Q: The target is a lipocalin-like domain-containing protein from Gammaproteobacteria, and the binder is a nanobody. How does the starting design sit, given these two sequences, each numbered straight along its chain rather than by an antibody scheme?

Target: MSEKIDDFRFVHVSNTYSQNAEGQLVSQVNMKSETDMAVYGEVWSTLTFLQNYETPDAESGEVSFAGEAFHSDGTKTIGFQKGTWKKAGNHVWELEMVGKDSREGDLKTVSRISLETLIWEGSVFRL
Starting binder: QVQLQESGGGLVQAGGSLRLSCAASGSISSINLMGWYRQAPGKQREFVAISVGSVTLYAGSVKGRFTISRDNAKNTVYLQMNSLEPEDTAVYYCNVVGSLEEYWGQGTQVTVSA

The two are predicted to dock like this:
Amino acid sequence: MSEKIDDFRFVHVSNTYSQNAEGQLVSQVNMKSETDMAVYGEVWSTLTFLQNYETPDAESGEVSFAGEAFHSDGTKTIGFQKGTWKKAGNHVWELEMVGKDSREGDLKTVSRISLETLIWEGSVFRL
Amino acid sequence: QVQLQESGGGLVQAGGSLRLSCAASGSISSINLMGWYRQAPGKQREFVAISVGSVTLYAGSVKGRFTISRDNAKNTVYLQMNSLEPEDTAVYYCNVVGSLEEYWGQGTQVTVSA
């Protein structure tokens, strides 16, 4: 019943790690669209995971997204989302996020990411 | 497989309050995103409120009047609706996401009289 805007499949590019003021590990996972998305075109993005030092094996935590889409007509879209990750297998996580982008407005995404495949894939829904 | 049971709808005068509940059962260990949508007669279904982790998001038309909350021990999401207006009249649907699948309730009618 939710209106799907697009499906996506992103491939891994790189990771960057830091520690924030609260002492959490900040893992920035850079991903890009494997092929052009139907609505968004080519997307480059960062997933940011926050993990607590004291609980490295936690079953869930916070995740955020920031990215931009490059459309074939030369225009761009900027998007931000926040939500949660949950363990869903051996180094496989399910992500559920809400946010917005500058073209489609409010949206939610549901997805999974795997170290085994280095793929992040899922669906985007208009709110 | 997840089953959703909504309750708490009804008839209320403008300015009144209602609290909706949606209890999830079945294969519930993966549920994290929970939310409310509504559909008024002759209109498209619209998002009302979503809770995922520590994040909440509200439709502009309900900000400040509606509050989403959850009791994770009971796998239940609530929508506290205050300062109700006739324009809030709609069927309200519970929505949850678990293991990349969406689940929807059957809906509960809210009618706000002038």

A: It lies across the target's strands and touches loop residues at Met1, Ser2, Gly83 and Leu127. In CDR1, the backbones of Ile31 and Leu33 hydrogen-bond to target Lys86 and Glu96, while Asn32 bonds to target Thr84. In CDR2, Ile50, Val52, Val55 and Leu57 form a greasy patch, mostly over target Val98, Leu127 and Lys82. In CDR3, Leu100 rests against target Glu94, Val110, Ser111 and Arg112, Val97 covers Glu96 and Val110, and Asn95 and Glu102 both reach Lys108. Framework residues Tyr37, Phe47 and Trp104 cover the target's chain ends. Every structure and every verdict here is computed; none comes from an experiment.

Q: What does the mutant with Asn32 to Ile, Leu57 to Lys and Ser99 to Asp do to the binder's affinity for the target?

A: It is predicted to lower it. Ile32 still contacts target Thr84 but loses Asn32's hydrogen bond. Lys57 gains a salt bridge with target Asp106, and Asp99 gains one with Lys86. Asp99 also sits near target Glu94, and that like charge may be part of the cost, though three edits share the result. The starting design stays the parent.

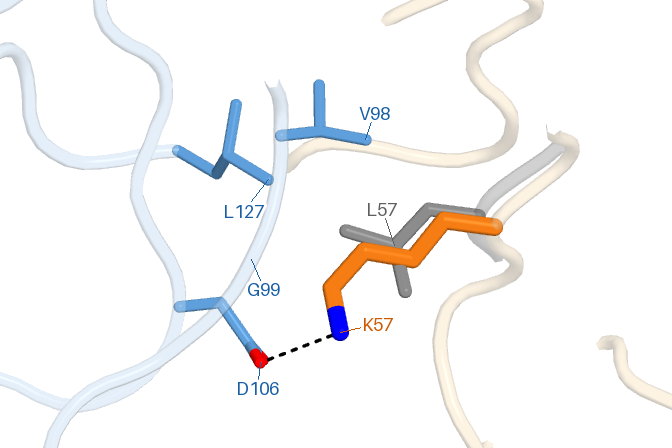
Leu57 to Lys, with the old side chain gray, the new one orange, and target residues Val98, Gly99, Asp106 and Leu127 blue. Only one of the repeated predictions is pictured each time, with dashes for its possible hydrogen bonds; the text goes by what most predictions agree on, which may be fewer bonds.

Q: Is the mutant with Ile50 to Leu, Val55 to Thr and Ser99 to Lys likely to be stickier toward the target?

A: No, it is predicted to be less sticky. Leu50 keeps Ile50's contacts with target Val98 and Leu127, Thr55 stays on Lys82, and residue 99 still only grazes Glu94. Elsewhere, Tyr37 and Ser54 even gain hydrogen bonds, to target Ser2 and Glu62. The contacts don't explain the drop, and the parent is unchanged.

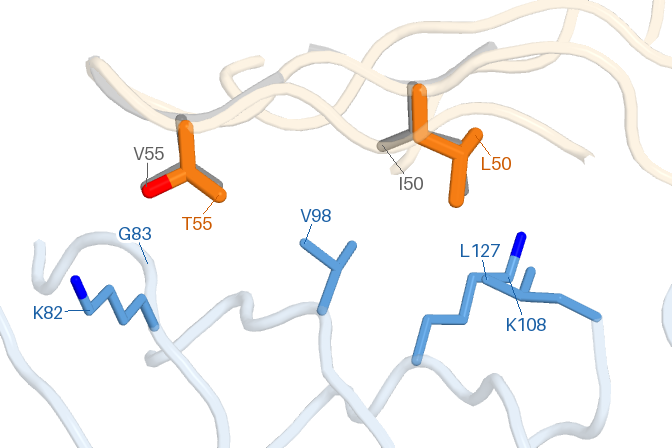
Ile50 to Leu and Val55 to Thr, with target residues Lys82, Gly83, Val98, Lys108 and Leu127.

Q: Does binding get worse or better with Leu100 to Ile, a single edit in CDR3?

A: Much worse, according to the prediction. Leu100 rests on target Glu94, Val110, Ser111 and Arg112; with Ile100 the model can't place the binder reliably, so there are no new contacts to read. Both side chains are greasy and equal in size, so shape is the likelier issue. The parent stands.

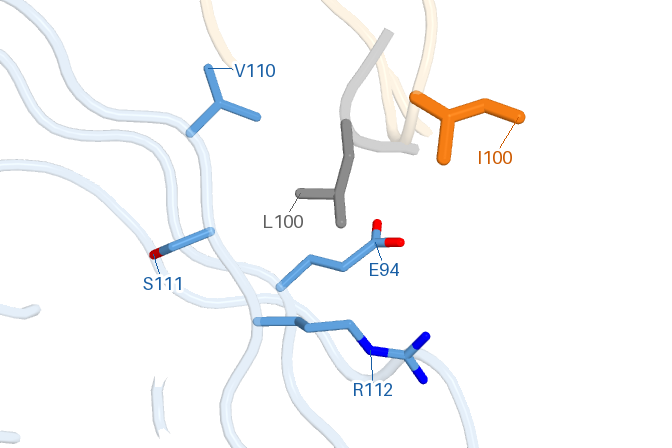
Leu100 to Ile, with target residues Glu94, Val110, Ser111 and Arg112.

Q: What do Val97 to Thr, Ser99 to Gly and Leu100 to Phe, all in CDR3, do to affinity together?

A: Nothing meaningful; predicted affinity holds steady. Thr97 trades Val97's packing on target Glu96 and Val110 for a hydrogen bond to Lys108. Phe100 keeps all four of Leu100's contacts, and Gly99 touches little, as Ser99 did. Tyr37 and Asn95 lose their bonds to target Lys108, while Ser30's backbone gains one to Lys86 and Asn32 gains one to Glu96. Gains and losses may simply offset. The parent is kept.

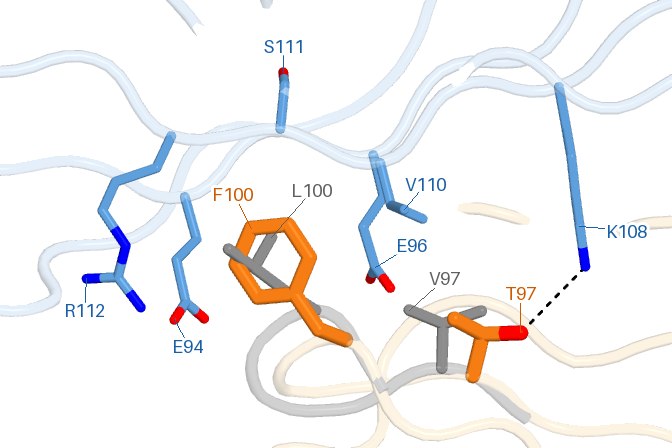
Val97 to Thr and Leu100 to Phe, with target residues Glu94, Glu96, Lys108, Val110, Ser111 and Arg112.

Q: Is the mutant with Ser30 to Asp and Leu100 to His likely to be stickier?

A: No, it is predicted to be far less sticky. Ser30 only brushes target Lys86 and Glu96, whereas Leu100 has a full set of contacts. The mutant's pose is too uncertain to show what replaces them. Swapping greasy Leu100 for polar His may hurt, but the pair was not separated. The parent remains.

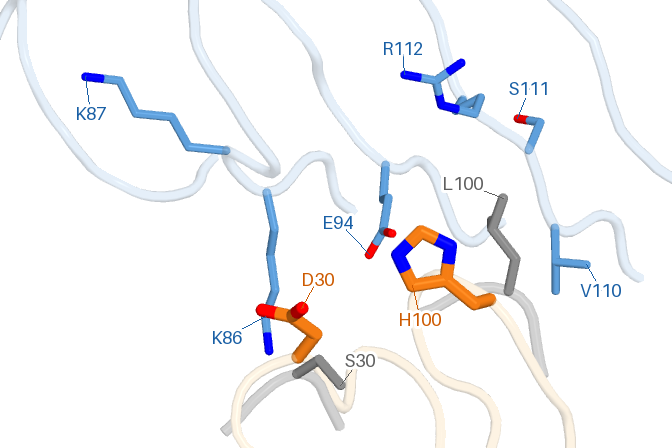
Ser30 to Asp and Leu100 to His, laid onto the earlier design's pose, with target residues Lys86, Lys87, Glu94, Val110, Ser111 and Arg112.

Q: Does binding get worse or better with Ser54 to Gly in CDR2?

A: Worse, by prediction. Ser54 makes only a slight contact with target Glu62, and Gly54 makes no lasting one. Losing a small polar group beside a charged residue may matter, but so slight a contact explains the drop only in part. The parent carries on.

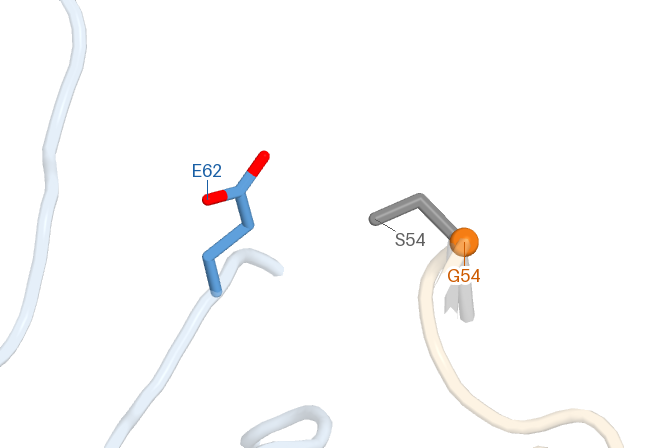
Ser54 to Gly, with target residue Glu62.

Q: What does Leu33 to Arg, in CDR1, do to affinity?

A: It is predicted to lower it greatly. Leu33 packs on target Glu96 and bonds to it through its backbone. Arg33 leaves no dependable pose, so its own contacts are unknown. A long, charged side chain probably doesn't fit where a compact greasy one sat, despite the acidic neighbor. The parent holds.

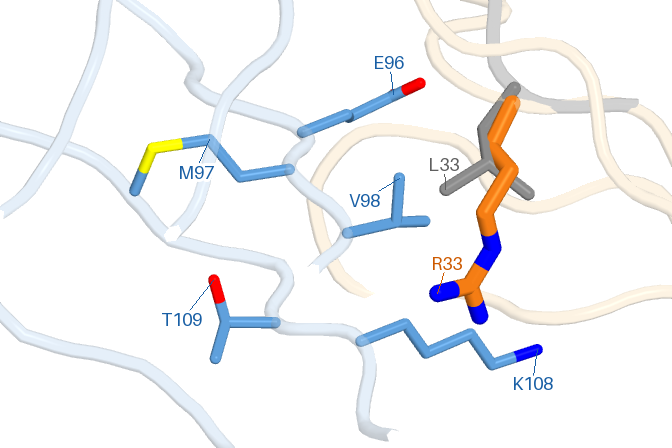
Leu33 to Arg, laid onto the earlier design's pose, with target residues Glu96, Met97, Val98, Lys108 and Thr109.

Q: Is Ile31 to Thr, also in CDR1, likely to make the binder stickier?

A: Yes, it is predicted to be stickier. The backbone hydrogen bond at 31 moves from target Lys86 to Thr84, and Thr31 packs on both. Leu33 adds contact with Lys108, though Asn32 loses its hold on Thr84. A smaller, more polar side chain may suit this polar stretch of the target better. This mutant becomes the parent.

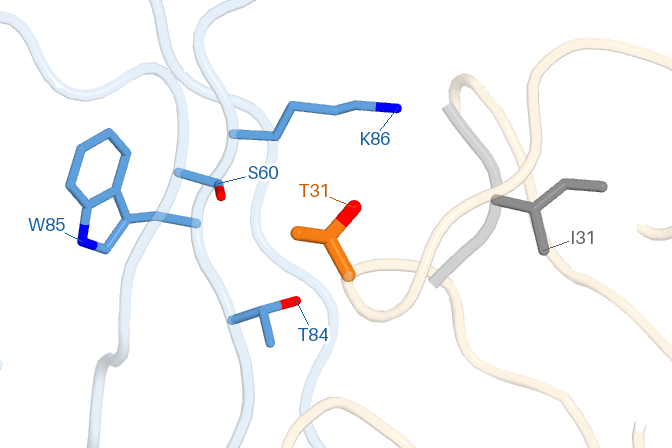
Ile31 to Thr, with the old binder laid onto the new pose and target residues Ser60, Thr84, Trp85 and Lys86.

Q: On that new parent, does binding get worse or better with Leu33 to Val and Ser99 to Lys?

A: Worse, the prediction says. Val33 keeps the backbone bond to target Glu96 and the packing there, but swaps contact with Lys108 for Val98. Lys99 loses even Ser99's faint touch on Glu94 and Glu96. Val33's smaller size may leave a poorer fit, though Lys99 could equally be to blame. The Thr31 design stays the parent.

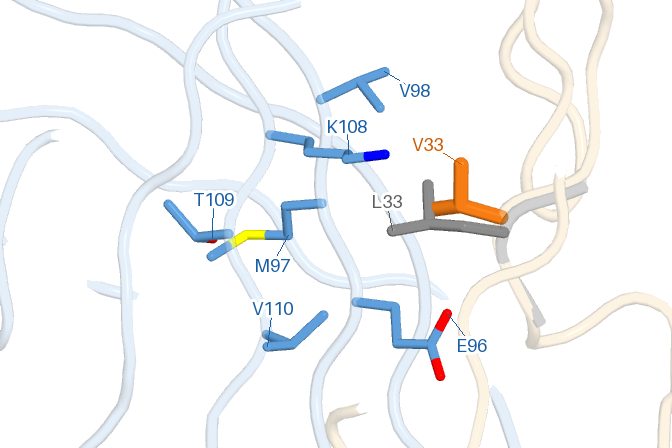
Leu33 to Val, with target residues Glu96, Met97, Val98, Lys108, Thr109 and Val110.

Q: What does the combination of Leu33 to Tyr, Ile50 to Asp and Glu102 to Pro do to affinity?

A: It is predicted to lower it sharply. In the parent, Leu33 packs on target Glu96 and Lys108, Ile50 covers Val98, and Glu102 bonds to Ser2 and forms a salt bridge with Lys108. The mutant's pose can't be trusted, so the new contacts are unknown. Pro102 has no charge to pair with Lys108, a plausible loss among three. The parent is unchanged.

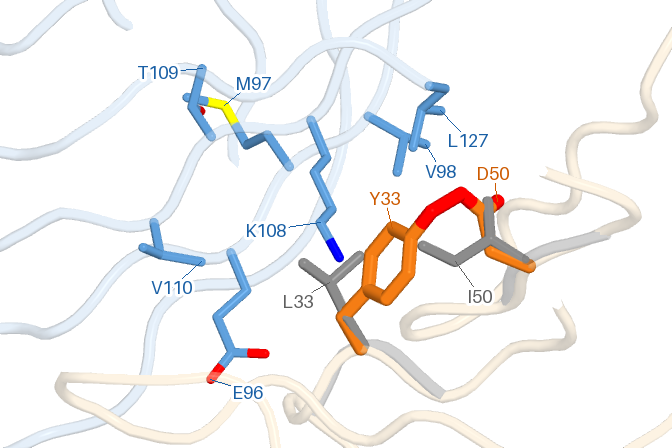
Leu33 to Tyr and Ile50 to Asp, laid onto the earlier design's pose, with target residues Glu96, Met97, Val98, Lys108, Thr109, Val110 and Leu127.

Q: Is the mutant with Thr31 to Pro and Leu100 to Phe likely to be stickier?

A: No, far less sticky by prediction. Pro31 still packs on target Thr84 and Lys86, and adds Ser60, but the backbone bond to Thr84 is gone. Phe100 touches Glu94, Val110, Ser111 and Arg112, more than Leu100 does in this parent. Tyr37 and Asn95 lose their bonds to Lys108. Proline's rigid backbone may be the trouble, but the edits came together. The parent survives.

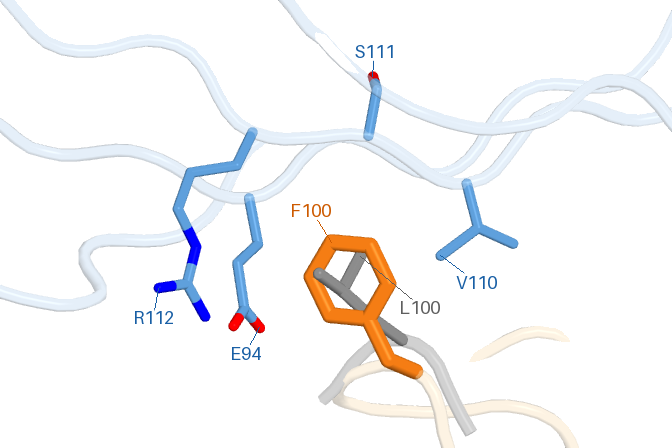
Leu100 to Phe, with target residues Glu94, Val110, Ser111 and Arg112.

Q: Does binding get worse or better with Ser30 to Gly and Asn95 to Asp?

A: Most likely neither. Asp95 turns Asn95's hydrogen bond to target Lys108 into a salt bridge, while Gly30 gives up a faint touch on Thr84. Since Glu102 already pairs with Lys108, a second negative charge may add little. The parent stays.

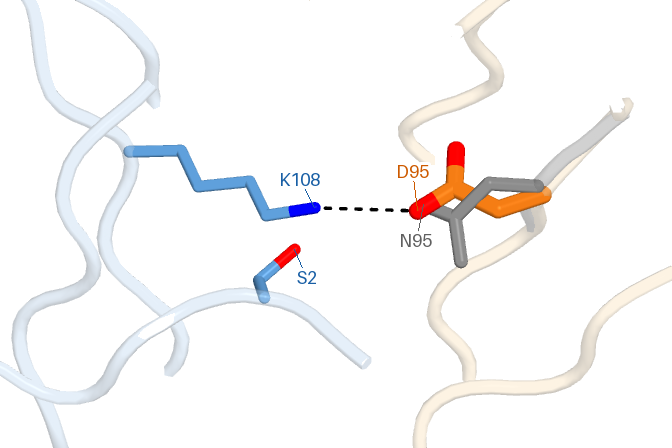
Asn95 to Asp, with target residues Ser2 and Lys108.

Q: What do Thr31 to Ile, Gly53 to Tyr and Val97 to Leu do to affinity as a set?

A: They are predicted to lower it by a wide margin. Thr31 holds target Thr84 and Lys86, Gly53 barely meets Thr84, and Val97 packs on Glu96 and Val110. No reliable pose shows what follows. Ile31 was tolerated in the starting design, so the bulkier Tyr53 or Leu97 may add to the damage. The parent remains the Thr31 design.

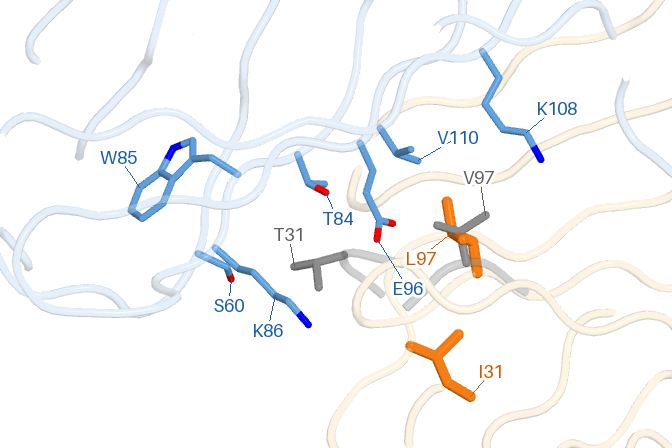
Thr31 to Ile and Val97 to Leu, with target residues Ser60, Thr84, Trp85, Lys86, Glu96, Lys108 and Val110.

Q: Is the mutant with Leu33 to Ile and Gly98 to Arg likely to be stickier?

A: Yes, it is predicted to be stickier. Ile33 keeps Leu33's backbone bond to target Glu96 and its packing there, and trades Lys108 for Val98. Arg98, like Gly98, only skims Glu96. Arg98's positive charge near that acid may help, but neither edit can be credited alone. This mutant is the new parent.

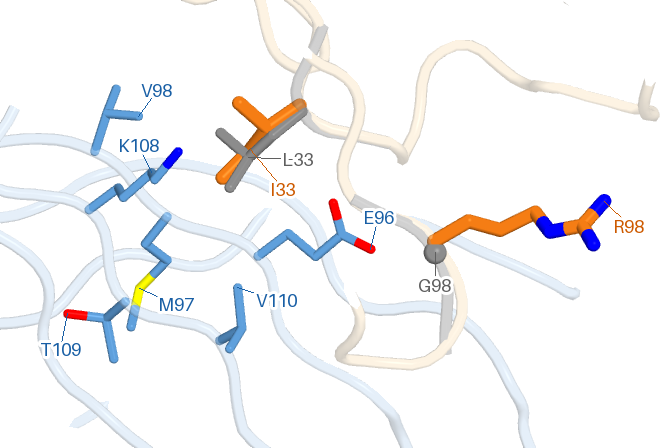
Leu33 to Ile and Gly98 to Arg, with target residues Glu96, Met97, Val98, Lys108, Thr109 and Val110.

Q: From there, does binding get worse or better with Met34 to Val, Leu57 to Lys and Val97 to Phe?

A: Better, by prediction. Residue 34 has no steady target contact before or after. Leu57 only grazes target Gly99 and Leu127, whereas Lys57 forms a salt bridge with Asp106 and bonds to Gly99's backbone. Phe97 leaves Glu96 but packs on Lys108, Val110 and Phe125. The opposite charge at 57 and the larger aromatic at 97 both look helpful, though the gain belongs to the set. It becomes the parent.

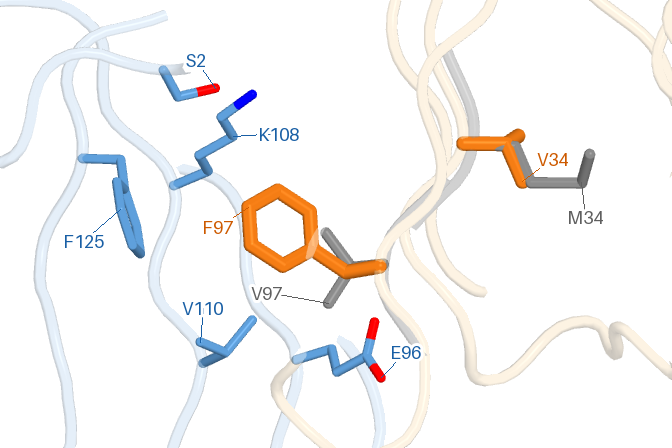
Met34 to Val and Val97 to Phe, with target residues Ser2, Glu96, Lys108, Val110 and Phe125.

Q: What does Ser30 to Asn do to affinity?

A: Nothing meaningful is predicted. Ser30 and Asn30 both just brush target Thr84, so the edit probably has little to act on. The parent is kept.

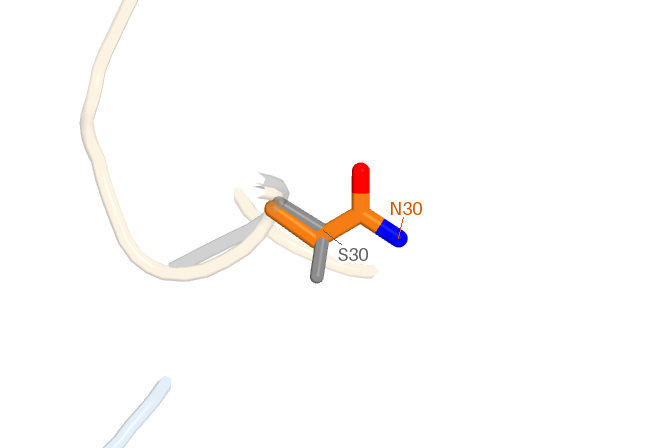
Ser30 to Asn, with no target residue close enough to be drawn.

Q: Which design ends up best?

A: The parent from the Met34, Leu57 and Val97 edits, which is predicted to bind far better than the starting design. It carries Thr31, Ile33, Val34, Lys57, Phe97 and Arg98.

Final binder: QVQLQESGGGLVQAGGSLRLSCAASGSISSTNIVGWYRQAPGKQREFVAISVGSVTKYAGSVKGRFTISRDNAKNTVYLQMNSLEPEDTAVYYCNVFRSLEEYWGQGTQVTVSA

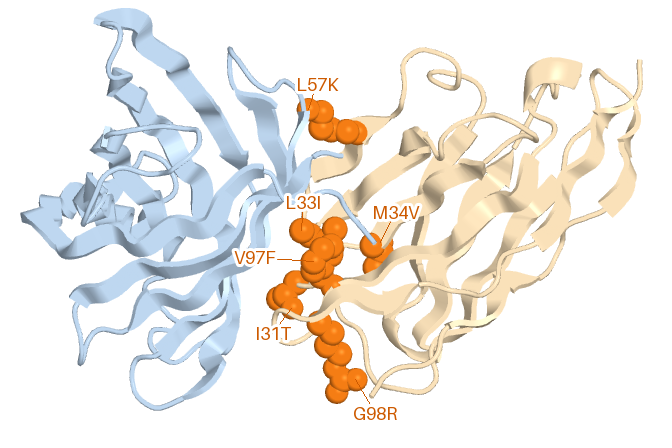
The whole final complex, target pale blue and binder pale orange, with side chains that differ from the start as orange spheres.

Q: What does this target want from a binder, then?

A: The predictions favor a small polar residue at 31, where Thr beats Ile in a clean comparison; Pro31 appeared only in a failing pair. Position 33 favors a compact greasy side chain: Arg alone fails badly, Ile sits in a winning pair, and Val and Tyr appear only in losing sets. At 100, keep Leu. Ile alone is costly, His fails in a pair, and Phe has mixed results in combinations.

Around target Lys108, the final model keeps Asn95 and the acid Glu102, with aromatic Phe97 packing alongside. Lys57 pairs with target Asp106, but it appears in one losing set and one winning set, so its value depends on company or remains unproven. Ile50 and Val52 supply greasy cover near target Val98, and a charge at 50 is a doubtful bet. Keep Ser54, whose loss alone is predicted to hurt. Position 30 matters little as Ser or Asn. Be wary of charge at 99, since Asp and Lys there appear only in losing sets.